# Nanobody interface with a Nocardiaceae YbaB/EbfC DNA-binding family protein

Target sequence: MFPPTPPPAGTTAAVSNRSGTVSVRTTEQGLPLDLRIDPRELRYGGQRLADEILTLCRRSAMEAGARRRDELARDGMPAEILDKLGLPTRADVAAAQAIEDEEEPTPTSWMRPL

Starting nanobody (VHH): QVQLQESGGGLEQAGDSLRLSCAASGLTGSNFLMGWFRQAPGKEREFVAYIDWSDGDTYYTNSVKGRFTISRDNAKNTVYLQMNSLKPEDTAVYYCARLRKFRGFSPGEQFDYWGQGTQVTVSS

The site combines a largely helical stretch of the target, from C57 to P88, with a loop at E28 to L31. In the starting design, the binder's framework covers target L72, D75 and M77, CDR2 surrounds target K84, and CDR3 reaches target L85, R68 and Q29. Numbering is sequential along each chain and follows no antibody scheme.

All structures and binding outcomes here are computed, with no measured affinities behind them. Each mutant is built from and compared with the reference, the best design so far, and its swaps carry forward only where stated.

## CDR3 against target L85 and R68

The first mutant combines F102Y and F111L. Binder F102 lies against target G86, L87 and P88 and shares a backbone hydrogen bond with L85, while binder F111 touches target E28 and R68. The predicted effect is neutral. Y102 keeps the hydrogen bond but leaves target P88, and L111 trades target R68 for Q29. The preserved backbone bond may help explain the tolerance.

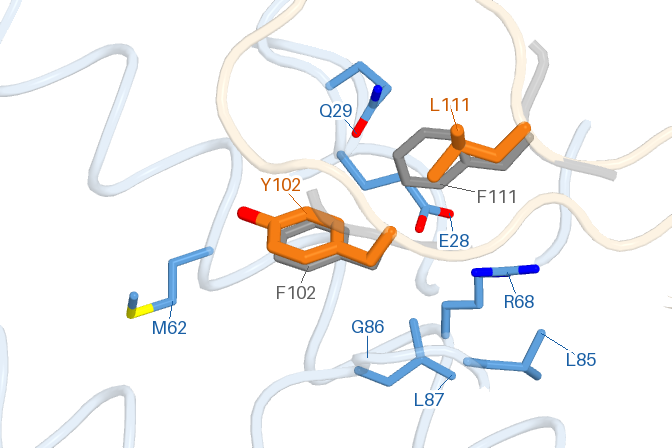
F102Y and F111L near target E28, R68 and L85, with old side chains gray, new ones orange and target residues blue. The close-ups each come from a single predicted structure, whose polar contacts are dashed; the text goes by what most predictions agree on, which may be fewer bonds.

L99M and D112N alter a leucine touching target M77 and L85 and an aspartate salt-bridged to target R68. Binding is predicted to stay about the same. M99 adds target L72, while N112 only grazes target A9 and R68. Either the salt bridge contributes little or the methionine offsets its loss.

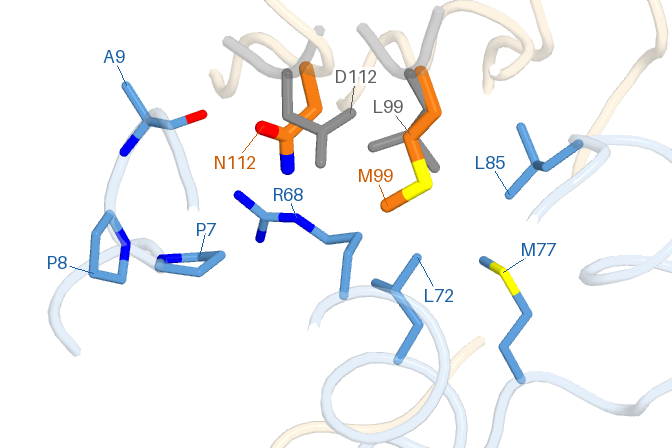
L99M and D112N with target R68, L72, M77 and L85.

L99S and D112G put smaller residues at the same hydrophobic contact and salt bridge. This pair is also computed to be neutral. S99 retains only target L85, and G112 has no lasting contact. Binder F47 and Y59 gain contacts with target P78 and E80, which may compensate.

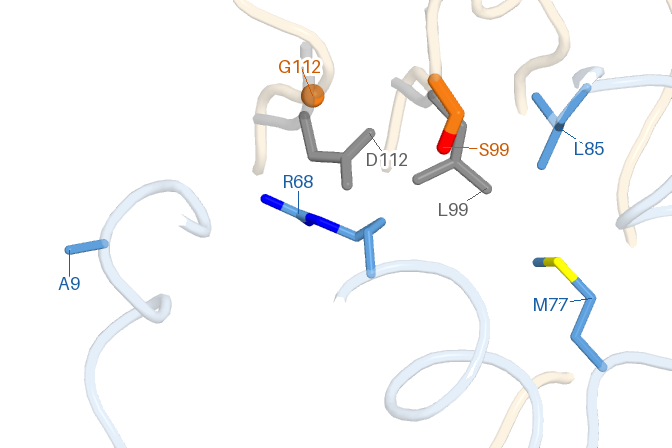
L99S and D112G with target R68, M77 and L85.

## Around target K84 and the C57 to R68 stretch

D57M replaces one of the CDR2 aspartates that form salt bridges with target K84. Predicted binding hardly changes. M57 makes no stable contact, but binder D52 and D55 still pair with the lysine and Y59 gains a hydrogen bond to it, probably covering the loss.

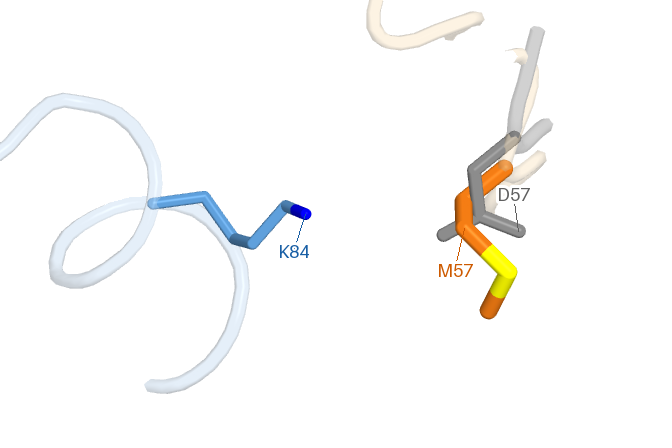
D57M beside target K84.

R100Y changes a CDR3 arginine that only brushes target Q29 and L85. The swap is computed to make little difference. The pose shifts and the Y100 backbone hydrogen-bonds to target R68, while binder Q110 replaces E109 in bonding to target Q29. Gains and losses appear to balance.

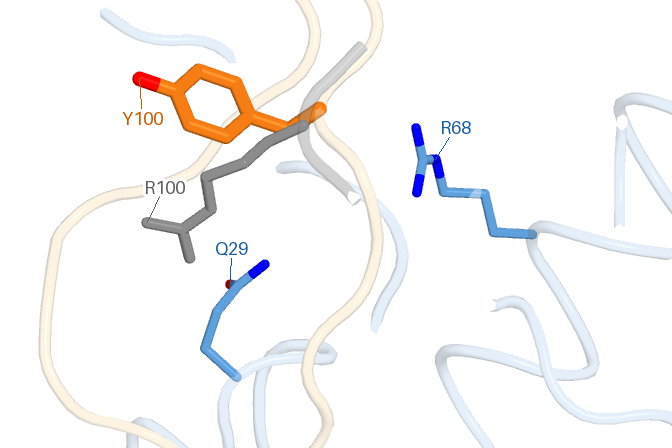
R100Y with target Q29 and R68.

F105I puts a branched aliphatic chain in place of a ring resting on target G30. It is predicted to improve binding, and the mutant becomes the reference. I105 keeps that contact and adds target C57 and R58, suggesting that the compact hydrophobe fits better between loop and helix.

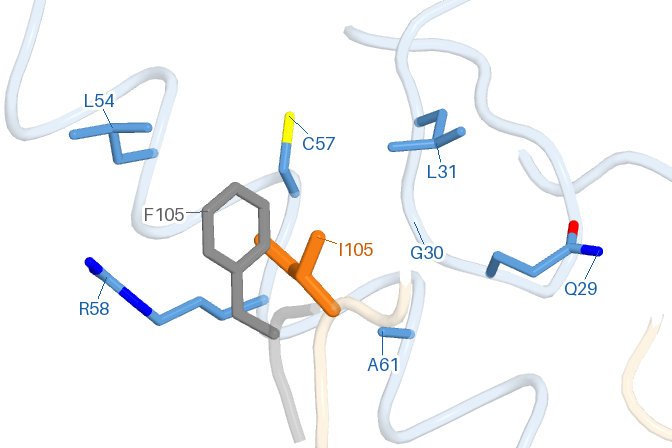
F105I with target G30, C57 and R58.

D55L replaces another CDR2 aspartate salt-bridged to target K84. The predicted effect is negative. L55 barely reaches the lysine and cannot complement its charge, and binder Y50 loses touch with it too. Given the neutral D57M result, these aspartates seem to contribute unequally.

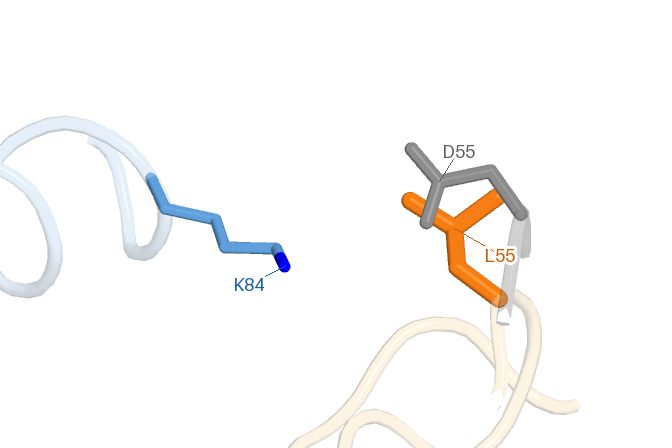
D55L beside target K84.

F102W and F111Y enlarge two CDR3 aromatics. In this reference, F102 contacts target A61, G65 and L85 to P88, and F111 contacts target E28, Q29 and R68. Together the swaps are predicted to strengthen binding, and both carry forward. W102 trades target A61 for M62 and keeps the backbone bond to L85, while Y111 retains its partners. The broader indole may fill the space beside the helix better, though neither swap is tested alone.

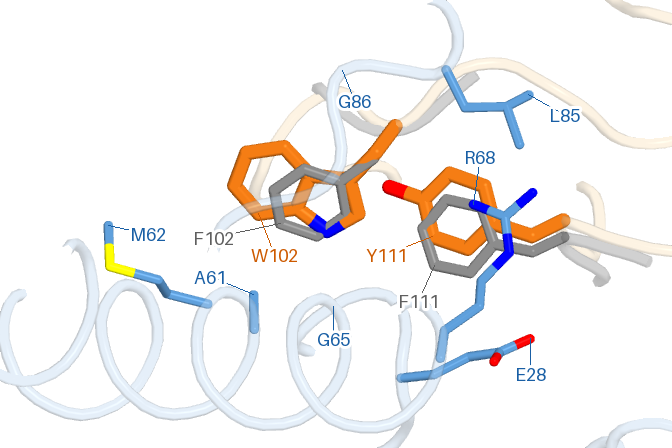
F102W and F111Y with target E28, M62, G65, R68 and L85.

D57P and I105W change an aspartate paired with target K84 and the isoleucine lying against target C57 and R58. The mutant is computed to be strongly unfavorable. P57 only grazes the lysine, W105 leaves the helix and merely skims target Q29, and binder P107 loses target L31. Tryptophan may be too bulky here, although proline could also distort CDR2.

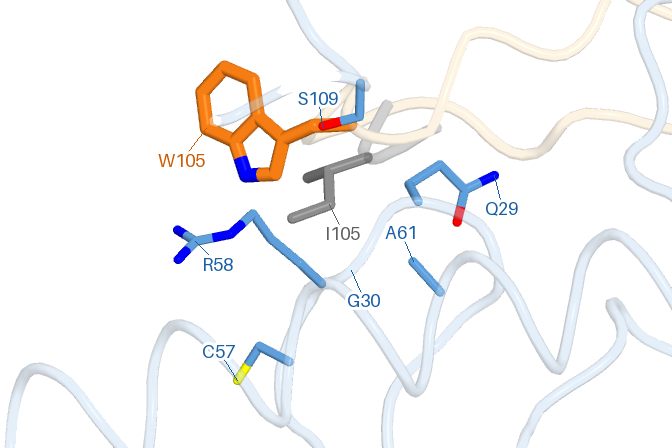
I105W with target Q29, C57 and R58.

## The target's Q29 loop and I81 surface

Q110N shortens a binder side chain in faint contact with target A9 and Q29. Its predicted effect is negligible. N110 still brushes target Q29, consistent with a peripheral side chain that has little to lose.

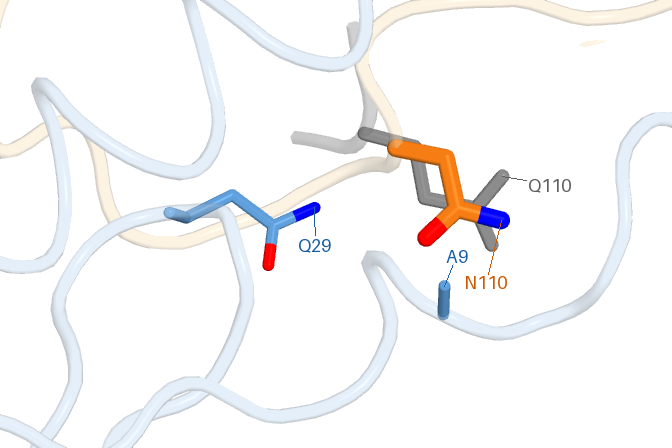
Q110N with target A9 and Q29.

P107V and Q110F replace a proline resting on target L31 and that same lightly engaged glutamine. They are predicted to impair binding greatly. F110 settles against target T27 and Q29, but V107 has no stable contact, and binder Y111 loses target E28 and Q29. The new ring may displace Y111, or valine may reshape the loop.

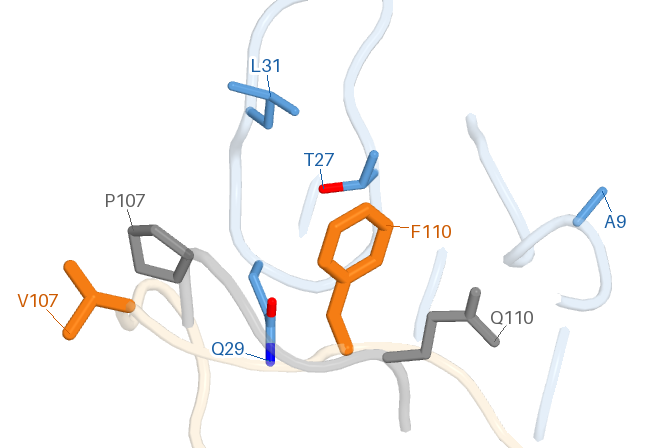
P107V and Q110F with target T27, Q29 and L31.

Y50I and P107S change a CDR2 tyrosine touching target I81 and K84, along with the proline on target L31. The pair is computed to be favorable and joins the reference. I50 keeps only target I81, and S107 just skims target Q29 and L31. However, binder F37, F47 and Y59 gain contacts with target M77, P78 and E80, respectively. A smaller residue at 50 may let this face settle closer, but the two swaps cannot be credited separately.

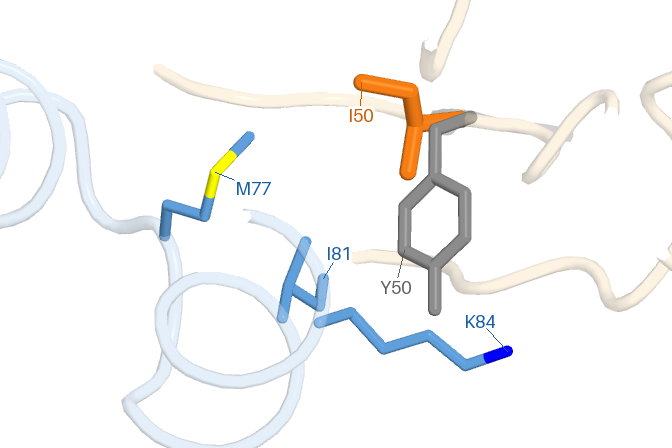
Y50I with target M77, I81 and K84.

## Target L72, L85 and R68

L99Y introduces a ring where the binder's leucine now touches target L72 and L85. The predicted effect is strongly negative. Y99 keeps both partners, yet binder R100 and W102 lose the hydrogen bonds they make in this reference to target R68 and A61. Binder D112 also comes close to the like-charged target E28. The extra bulk probably pushes neighboring CDR3 residues out of place.

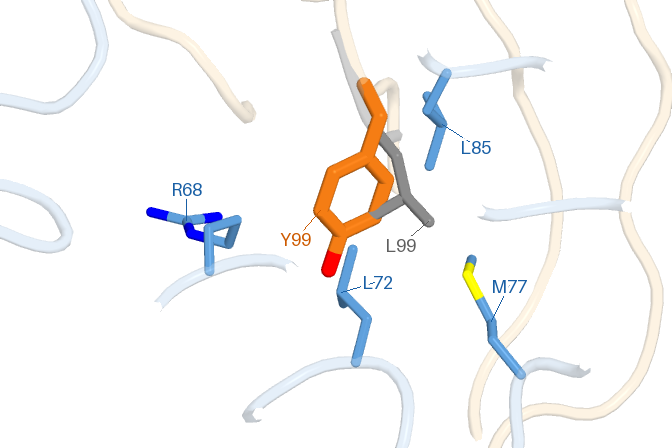
L99Y with target R68, L72 and L85.

S107V and Y111L replace a serine grazing target Q29 and L31 and a tyrosine lying against target Q29 and R68. This mutant is predicted to weaken binding sharply. V107 finds no steady partner, while L111 keeps the tyrosine's contacts and adds target E28. Binder W102 and I105 lose part of their hold on the helix. Leucine at 111 is tolerated in the first mutant and both V107 mutants fare badly, which casts suspicion on valine without isolating it.

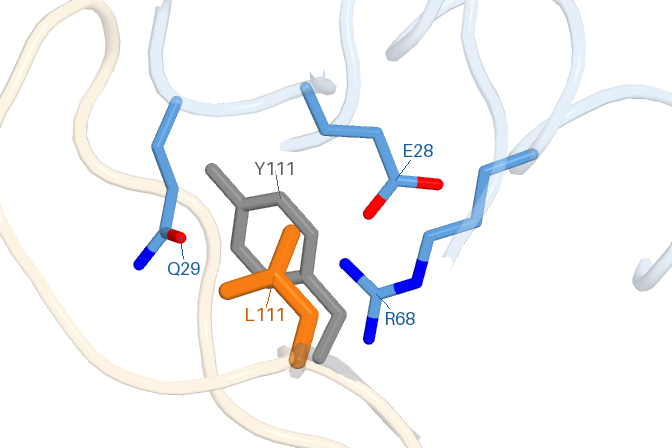
Y111L with target E28, Q29 and R68.

L33T and D112L alter a CDR1 leucine touching target L85 and the aspartate paired with target R68. The combination is computed to be highly unfavorable. T33 barely reaches its partner, L112 meets the arginine without a salt bridge, and binder R100 loses its backbone bond to that arginine. Earlier mutants tolerate losing the salt bridge, so the cost may instead come from uncovering target L85 or placing a hydrophobe beside a charge.

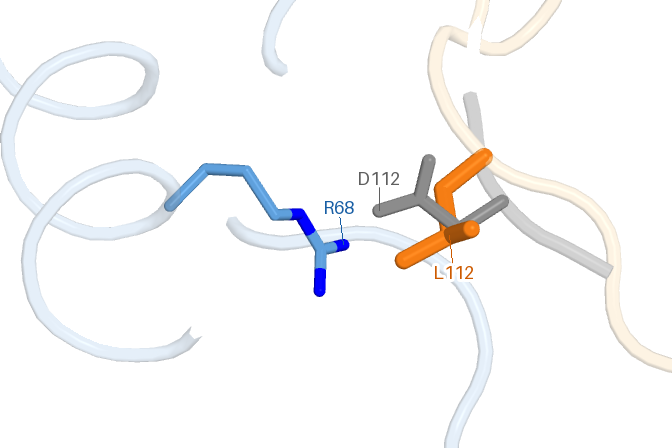
D112L beside target R68.

L99N puts a polar amide in place of the leucine between target L72 and L85. It is predicted to impair binding. N99 keeps only target L85, and binder F37 also loses target L72. Poorer hydrophobic coverage is a plausible cause, but the neutral mutant containing L99S suggests that this depends on the surrounding design.

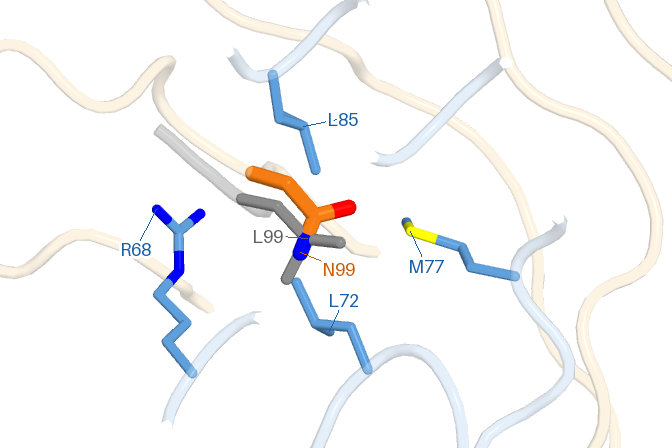
L99N with target L72, M77 and L85.

## The helical faces at target R58 and K84

G104L adds a side chain to a CDR3 glycine that lightly touches target Q29 and A61. The swap is predicted to weaken binding. L104 reaches target R58, but binder I105 loses target C57 and R58, and W102 loses its hydrogen bond to target A61. The new contact seems to displace more useful ones.

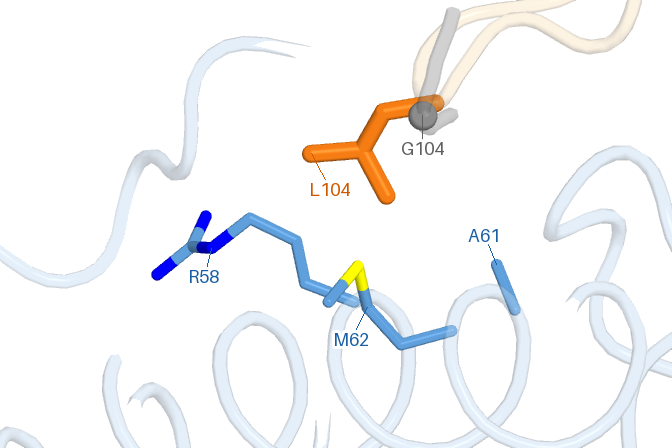
G104L with target R58, A61 and M62.

Y59F removes the hydroxyl from a CDR2 ring lying across target E80, I81 and K84. No real change in binding is predicted. F59 keeps the same partners, suggesting that the ring does the work.

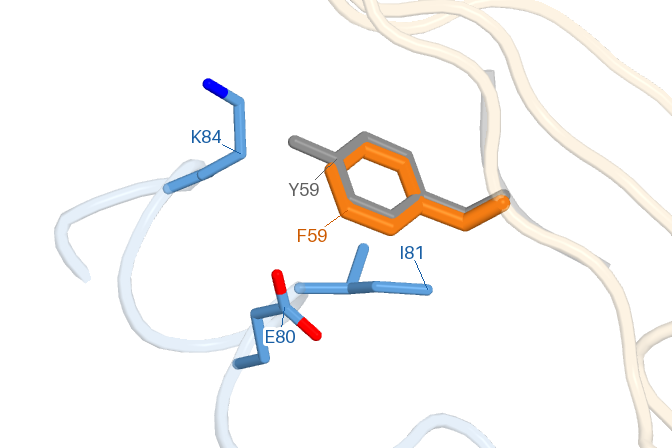
Y59F with target E80, I81 and K84.

D52K and G104S reverse the charge of an aspartate salt-bridged to target K84 and replace the glycine near target Q29 and A61. The predicted effect is large and negative. The pose shifts, K52 has no stable contact, and binder D55 and D57 lose their salt bridges too. S104 forms a backbone hydrogen bond to target Q29, while binder I105 loses target C57. Repulsion between the lysines is a likely cause, though losing glycine may contribute.

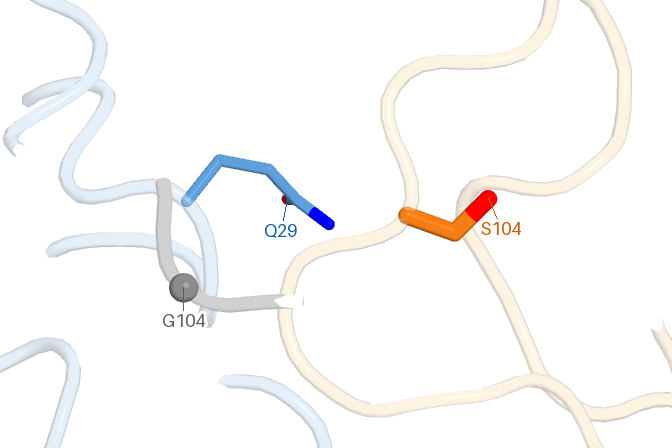
G104S near target Q29, with the old binder laid onto the new pose.

## The interface as a whole

The best design carries Y50I, F102W, F105I, P107S and F111Y. It is predicted to bind far better than the starting nanobody, and its interface is modelled with confidence.

Final sequence: QVQLQESGGGLEQAGDSLRLSCAASGLTGSNFLMGWFRQAPGKEREFVAIIDWSDGDTYYTNSVKGRFTISRDNAKNTVYLQMNSLKPEDTAVYYCARLRKWRGISSGEQYDYWGQGTQVTVSS

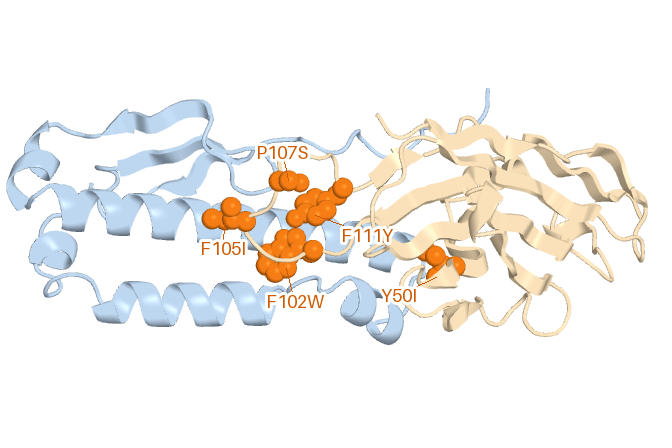
The final complex, with the target pale blue, the binder pale orange and side chains that differ from the start as orange spheres.

In CDR3, the predictions favor a compact hydrophobe at 105 against target C57 and R58, glycine at 104, and a large aromatic at 102 with its backbone bonded to target L85. W102 is favored together with Y111, and S107 together with I50. Binder L33, F37, F47, I50 and L99 supply hydrophobic cover for target L72, M77, I81 and L85, helped by a ring at binder position 59. Target K84 calls for acidic partners, most clearly binder D55 and probably D52, while D57 appears replaceable.

The predictions disfavor tyrosine or asparagine at binder position 99 and leucine at 55 or 104. Paired swaps also warn, less certainly, against lysine at 52, tryptophan at 105, valine at 107, and L33T with D112L. Overall, they favor side chains that fit the target while leaving their neighbors' contacts in place.